Engineer: The target is the sulfurtransferase complex subunit TusB from Gammaproteobacteria: MQLHILNSSASLSRCQSSISDTDSIILIEDAVVLSTSILQKVSASIAVFALNDDLARRGINPPDRIKALSFSEFVDLCADHTQCLSW

The starting antibody Fv, numbered sequentially along each chain, is: VH: QVQLQQSGPRLVRPSQTLSLTCAISGDSISSGVSILSWIRQSPSRGLEWLGRTYVNVFGKDDYAVSVKSRITVNPDTSRNQFTLQLNSVTPEDTALYYCARLKFTRTPELTVKGYWGQGTLVTVSS VL: QSALTQPASVSGSPGQSITISCTGTSSDIGRFIDVSWYQQHPDKAPKVLLYEVNYRPSGVSSRFSGSKSGNTASLTISGLQAEDQADYHCSSLTDGNETVFGGGTKLTVL

Predicted starting complex, target first:
């Protein structure tokens, strides 16, 4: 079970073929702009998260399915996965 | 007994570069996740954050707008330290400079621990 | 440089609870979770008391607690003790991705 960390609007295209149905995604920094489109591009089984303060800085209210995390919750999320991959 | 030990000059001439080092003893800079920061304090401005960087977690380096054109903060994991460089100093850069670390570990619950260096009083004067 | 407003001083007697406010705007405290509190004794470095509004780092007494409502963050010290006499600072993340501090509050224990 892997965590995919996306930090730019281009990150999804780089990782999309590498995501399995048991993986998770977190959007950080500029990638939080993907929160409105990413759910149409990944399997419904994939958990999607975003960093709260990156969303807030950009005025983005994510869909209910995307959970906004604090930085400490982001660290916990990383620790819960066997590998963390940055794109 | 983890400590942040600061070193650097106490007097710097205007237009020169101020360089400060924050060495970590009793722990590895690469242990856990860390936010590393530089902060300065003066009677006229109080506490002023200068910049931050991250270790073992993805995060963009950020700097205070007031110094952004003149500042660099660098981790040096091989020397177990991180540094501040502030170019083109003026007397307004006179302050007590602090380094700080906020460390996150999980065994098995998340633990957060904060550390600050002892402070380095830097005077910028001709 | 006091982007966040704190009272200049507060006082209390041993055993009492006191609250220190830190007021910002919708561009900092009102928007972000990254809000911290620090204690600073005379001639000493600050020490972090709270992270992310109310998270208490390892080694910080449970007498310290935090909250946030609207544009105001609050530090509450319960069971006030003589060693709590110090300066207290708040900080917040901003829209500009900076951290800004309050002007500080001097706590006197009577």
């Amino acid at each position: 079970m892997q965590l995919h960390i996306l930090n730019s609007s281009a990150s999804l295209s780089r990782c999309q073929s590498s995501i399995s149905d048991t993986d998770s995604i977190i959007l950080i920094e500029d990638a939080v702009v993907l929160s409105t489109s990413i759910l149409q591009k990944v399997s419904a089984s994939i958990a999607v998260f975003a960093l709260n303060d990156d969303l807030a800085r950009r005025g983005i209210n994510p869909p209910d399915r995307i959970k906004a995390l604090s930085f400490s919750e982001f660290v916990d999320l990383c620790a819960d996965h066997t590998q963390c991959l940055s794109w | 007994q983890v400590q942040l030990q600061q070193s650097g000059p106490r007097l710097v001439r205007p237009s020169q570069t101020l360089s400060l080092t924050c060495a970590i003893s009793g722990d590895s800079i690469s242990s856990g996740v860390s936010i590393l920061s530089w902060i300065r304090q003066s009677p006229s401005r109080g506490l002023e954050w200068l910049g931050r960087t991250y270790v073992n977690v993805f995060g963009k380096d950020d700097y205070a707008v007031s110094v952004k054109s003149r500042i660099t903060v660098n981790p040096d994991t091989s020397r177990n330290q991180f540094t501040l460089q502030l170019n083109s100093v003026t007397p307004e850069d006179t302050a007590l400079y602090y380094c700080a670390r906020l460390k996150f570990t999980r065994t098995p619950e998340l633990t957060v621990k904060g550390y600050w260096g002892q402070g380095t009083l830097v005077t910028v004067s001709s | 440089q006091s982007a966040l407003t704190q009272p200049a001083s507060v006082s209390g007697s041993p055993g009492q609870s006191i609250t220190i406010s830190c007021t910002g705007t919708s561009s900092d405290i009102g928007r972000f979770i990254d809000v911290s509190w620090y204690q600073q004794h005379p001639d000493k470095a600050p020490k972090v008391l709270l992270y992310e509004v109310n998270y208490r780092p390892s080694g910080v007494s449970s007498r310290f607690s935090g909250s946030k409502s609207g544009n105001t963050a609050s530090l509450t010290i319960s069971g006030l003790q003589a060693e709590d006499q110090a300066d207290y600072h708040c900080s917040s993340l901003t829209d500009g991705n900076e951290t800004v501090f309050g002007g500080g509050t001097k706590l006197t224990v009577l």

Analyst: Every structure and binding effect discussed here is predicted, not measured.

Engineer: The first design is VL D34G+N97D. In CDR-L1, D34 makes a backbone hydrogen bond to target D53, while N97 in CDR-L3 lies against target R57 and hydrogen-bonds to it. What happens?

Analyst: The pair is expected to make little difference, so the start remains the parent. G34 keeps the backbone bond, which needs no side chain. D97 forms a salt bridge with target R57, and VL T94 gains a backbone bond to that arginine. One polar contact may simply replace another of similar worth.

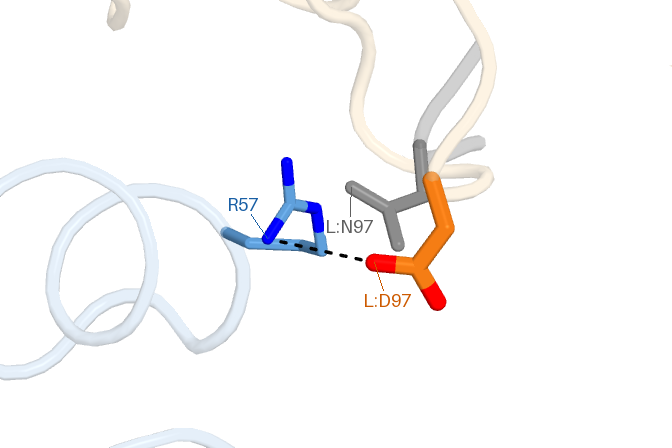
VL N97D beside target R57, with the old side chain gray, the new one orange and the target's residues blue. Throughout, dashed lines are the polar contacts of just the one model drawn; a bond that most other predictions lack is treated as absent in the text.

Engineer: What about VL R31Q? This CDR-L1 arginine rests against target A56.

Analyst: That edit is expected to hurt, and R31 stays. Glutamine still touches A56, so the contacts don't explain the loss. The positive charge may be useful near an acidic target residue such as D53.

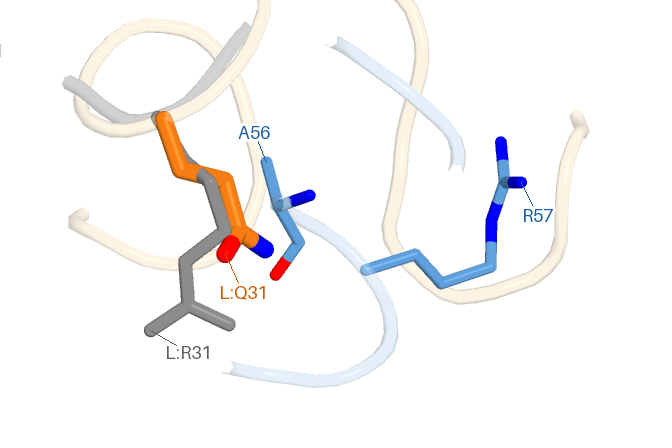
VL R31Q with target A56 and R57.

Engineer: VH V57 in CDR-H2 sits against target F71 and F74. How does V57I fare?

Analyst: It is expected to help, and this design becomes the parent. Isoleucine keeps both phenylalanine contacts and also reaches target V75. Its extra carbon probably fills the hydrophobic patch better while preserving valine's branched shape.

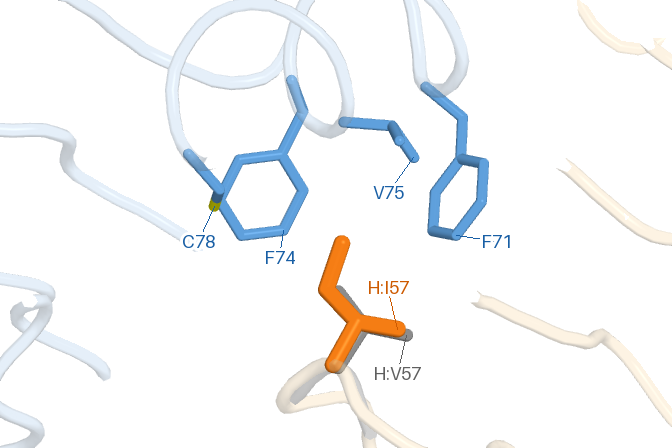
VH V57I with target F71, F74, V75 and C78.

Engineer: Next is VL F32Y+D34Y in CDR-L1. F32 touches target D53, A56 and R57, and D34 has its backbone bond to D53.

Analyst: Together they are expected to hurt, so neither is kept. Y32 hydrogen-bonds to target R57 but leaves A56. Y34 presses against target D53 and F71 and bonds to the F71 backbone. Elsewhere, the backbone bonds from VL I33 to target D53 and from VH K60 to target E29 disappear. The added bulk may shift the fit, though neither edit can be blamed alone.

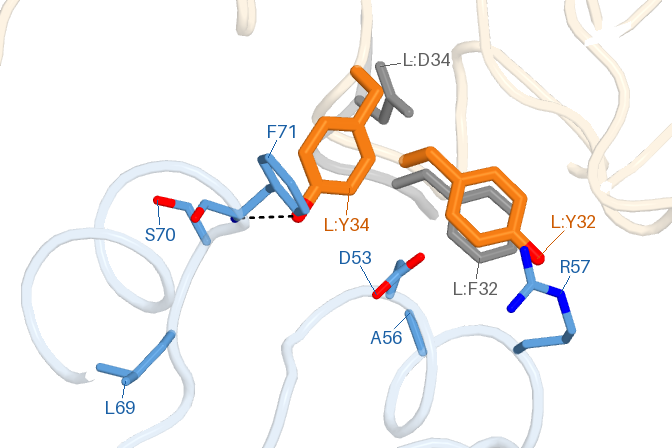
VL F32Y+D34Y with target D53, A56, R57, L69, S70 and F71.

Engineer: In the parent, VH L110 of CDR-H3 contacts target S72, V75 and D76. What does L110V do?

Analyst: Shortening it is expected to hurt, and leucine is retained. Valine keeps V75 and D76 but loses S72. VH R106 also loses its bond to the target D76 backbone, and VH F58 comes away from target S86. Leucine's reach seems to suit this stretch of helix.

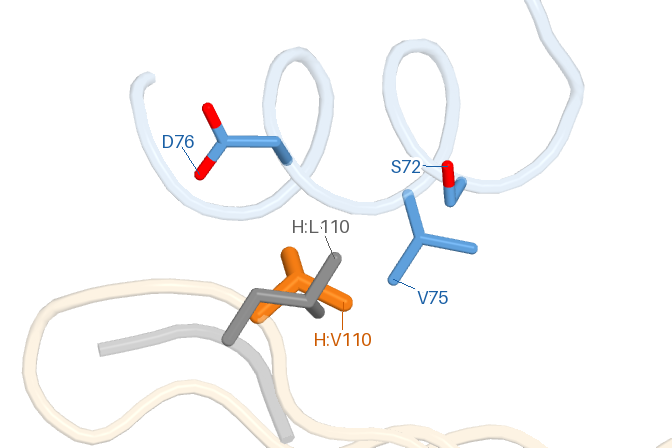
VH L110V with target S72, V75 and D76.

Engineer: And VH G59P? This CDR-H2 glycine only grazes target E29.

Analyst: Predicted binding is about the same, so the parent stands. Proline has no lasting contact with the target. VH V33 gains target F71, and VH K60 trades its backbone bond to target E29 for simple packing. The loop apparently tolerates a stiffer residue at this peripheral spot.

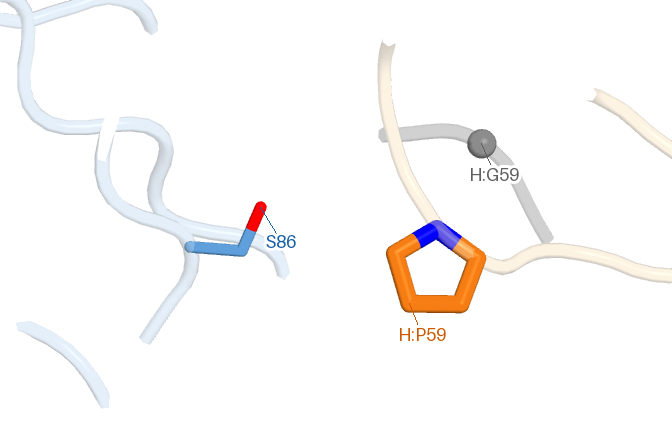
VH G59P with target S86, the old binder overlaid on the new pose.

Engineer: Suppose VH L110, with its contacts to target S72, V75 and D76, takes the edit L110Y.

Analyst: Tyrosine is expected to hurt and is not carried forward. It bonds to the target S72 backbone and touches D76, and VL E52 gains packing against S72, but the V75 contact goes. Since smaller valine also does worse, leucine's particular size and shape probably matter.

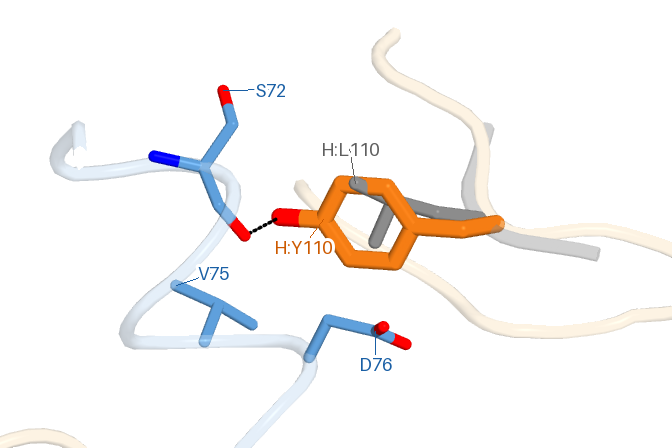
VH L110Y with target S72, V75 and D76.

Engineer: VL Y55 in CDR-L2 has no consistent contact with the target. What comes of Y55K?

Analyst: This edit is expected to help, giving a new parent that also carries VH V57I. Lysine hydrogen-bonds to target S72, VL E52 settles against the same serine, and VH V33 reaches target F71. A flexible donor probably finds a partner that the rigid ring could not, and its charge may suit this acidic helix.

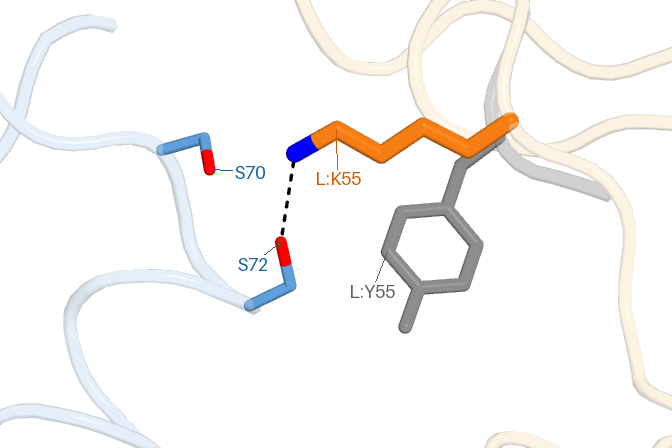
VL Y55K with target S70 and S72.

Engineer: Now take VH F58I+G59H in CDR-H2. In the parent, F58 only brushes target I28, F74 and S86, and G59 skims target E29.

Analyst: The combination is expected to help, and both edits join the parent. I58 sits against target F74, while H59 finds no stable partner. VH I57 extends to target C78, and VH K60 touches E29 without its backbone bond. The loop may nestle better into the hydrophobic patch, but the credit can't be divided between the edits.

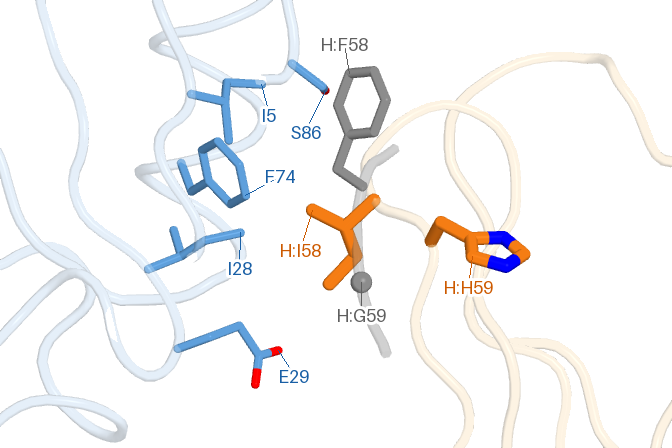
VH F58I+G59H with target I5, I28, E29, F74 and S86.

Engineer: In the same loop, VH Y54 leans on target F71. How does Y54W compare?

Analyst: The larger ring is expected to hurt, so tyrosine stays. Tryptophan still touches F71, but VH I57 loses target V75, and VH I58 moves from target F74 to F71. The bulk plausibly disturbs its neighbours' packing.

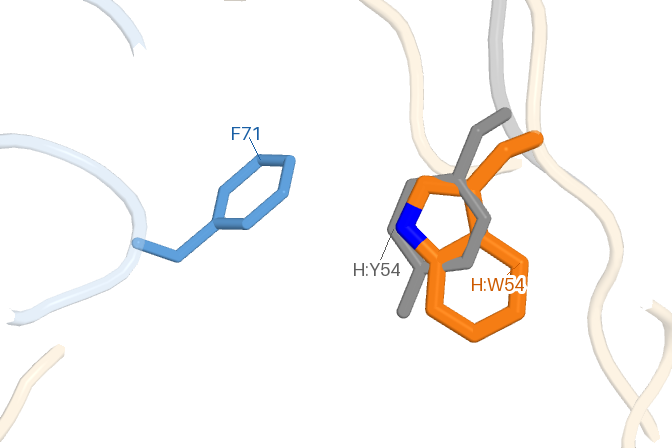
VH Y54W with target F71.

Engineer: VH R106 in CDR-H3 forms salt bridges with target D76 and D80, bonds to the D76 backbone and touches A79. What about R106K?

Analyst: It is expected neither to help nor to hurt, and the parent keeps arginine. Lysine preserves the salt bridges and lies along D76 and A79. The backbone bond goes, as do the contacts of VH L110 with target D76 and VH K60 with target E29. A positive charge on a long side chain appears to be the main requirement.

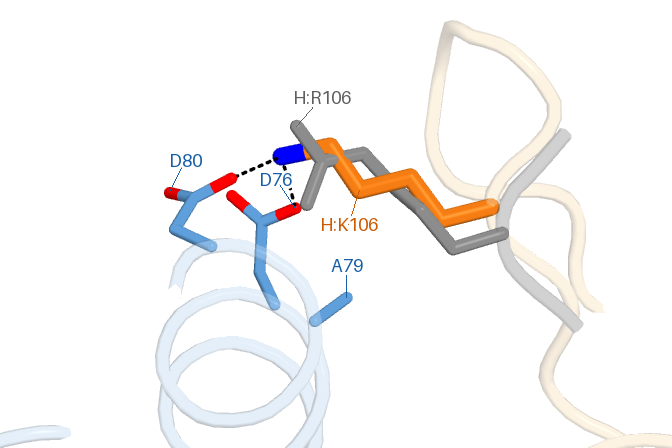
VH R106K with target D76, A79 and D80.

Engineer: The next design is VL F32K+Y51Q. F32 covers target D53, A56 and R57, while the framework residue Y51 hardly reaches target S72.

Analyst: These edits are expected to hurt, and both are dropped. K32 touches the same residues as the phenylalanine. Q51 hydrogen-bonds to target S72, but VL K55 loses its own bond there. New contacts elsewhere, including a backbone bond from VL R31 to target N52, don't compensate. Either competition for S72 or loss of the aromatic ring could be responsible.

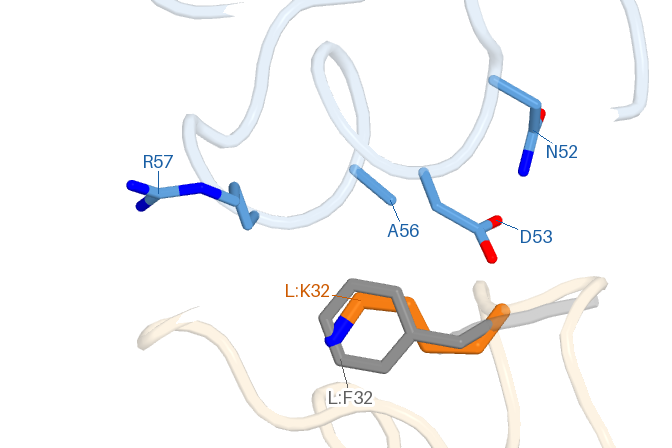
VL F32K with target N52, D53, A56 and R57.

Engineer: VH I35 in CDR-H1 contacts target F71. What is the effect of I35E?

Analyst: Glutamate is expected to hurt, leaving the parent unchanged. It makes no sustained target contact, and VH V33 loses F71 too. VH H59 picks up F71, while VH I58 slides from target F74 to I5 and S86. A charged group is probably a poor fit for the nonpolar surroundings of F71.

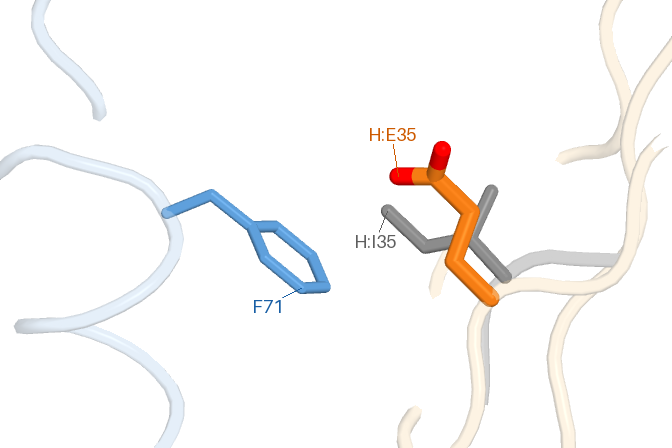
VH I35E with target F71.

Engineer: Consider VH K60E + VL N97G. K60 touches target E29, and N97 has its packing and hydrogen bond with target R57.

Analyst: No real change is expected, so neither edit is adopted. E60 gains a salt bridge to target R58 and a backbone bond to E29, but sits near E29's like charge. G97 scarcely meets target R57, which now pairs with VH D62. VH H59 bonds to target D54, while VH I57 and I58 lose target C78 and F74, respectively. The gains and losses may cancel.

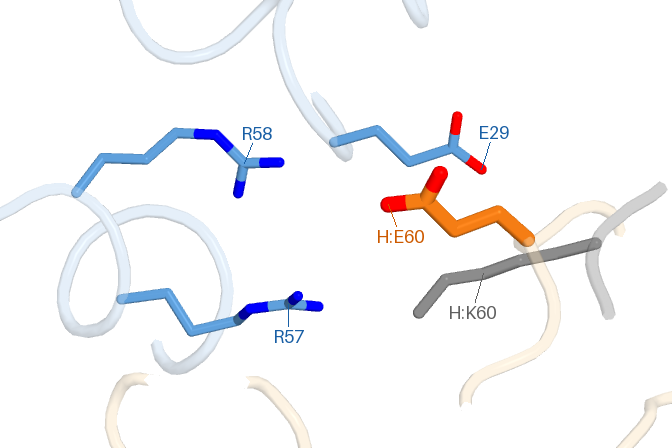
VH K60E with target E29, R57 and R58.

Engineer: VL E52 in CDR-L2 hydrogen-bonds to target S70 and S72 and to the backbone of F71 and S72, and it also lies against S72. What does E52Q do?

Analyst: It is expected to hurt badly, and E52 stays. The design has no reliable predicted binding position, so its contacts can't be described. Glutamate probably accepts bonds from the serine hydroxyls and from backbone NH groups at the start of the target helix. Glutamine is similar in size, but lacks the charge and replaces an acceptor with a donor.

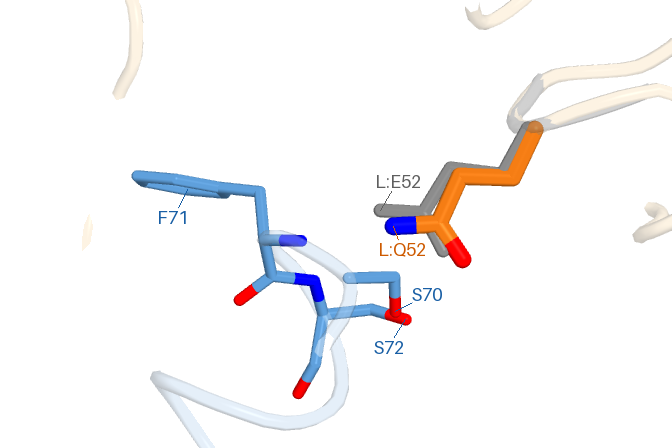
VL E52Q overlaid on the parent's pose, with target S70, F71 and S72.

Engineer: And VL E52H, replacing that same glutamate at target S70, F71 and S72?

Analyst: Histidine is also expected to hurt severely, so the parent holds. Again, the binder can't be placed on the target with confidence. A mostly neutral ring presumably reproduces neither the charge nor the geometry of the carboxylate.

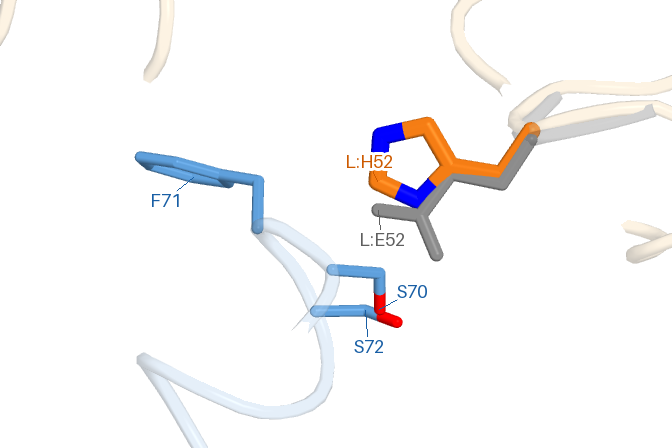
VL E52H overlaid on the parent's pose, with target S70, F71 and S72.

Engineer: Which design is best overall?

Analyst: The one carrying VH V57I+F58I+G59H and VL Y55K. It is predicted to bind far better than the start, with a confidently modelled interface. Its sequence is: VH: QVQLQQSGPRLVRPSQTLSLTCAISGDSISSGVSILSWIRQSPSRGLEWLGRTYVNIIHKDDYAVSVKSRITVNPDTSRNQFTLQLNSVTPEDTALYYCARLKFTRTPELTVKGYWGQGTLVTVSS VL: QSALTQPASVSGSPGQSITISCTGTSSDIGRFIDVSWYQQHPDKAPKVLLYEVNKRPSGVSSRFSGSKSGNTASLTISGLQAEDQADYHCSSLTDGNETVFGGGTKLTVL

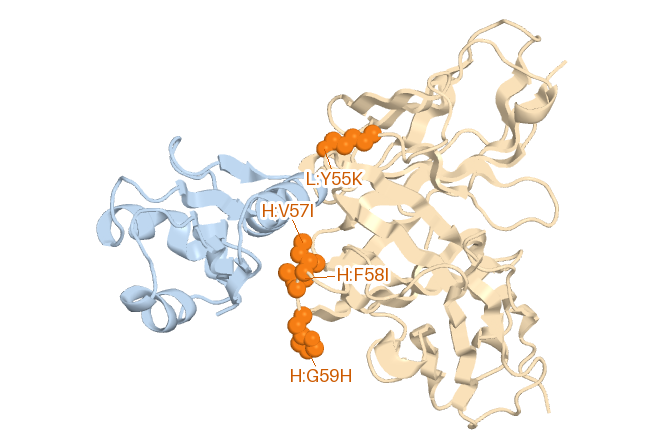
The whole final complex, with the target pale blue, the binder pale orange and the side chains that differ from the start as orange spheres.

Engineer: So what does this target want from a binder?

Analyst: Above all, the predictions favor glutamate at VL 52, facing target S70, F71 and S72, with lysine at VL 55 also bonding to S72.

They favor closely fitted nonpolar side chains over target F71, F74, V75 and C78. VH V33, I35, Y54, I57 and F104 supply these, along with I58, whose benefit is seen only together with H59. Leucine suits VH 110, and either arginine or lysine at VH 106 serves target D76 and D80. Against target D53, A56 and R57, they favor keeping VL R31 and probably F32, though F32 is changed only in paired edits.

They argue against replacing the VL 52 carboxylate, putting an acid at VH 35, enlarging VH 54, or making VH 110 smaller or bulkier. An added hydrogen bond or salt bridge is no assurance of better predicted binding when existing contacts are given up for it.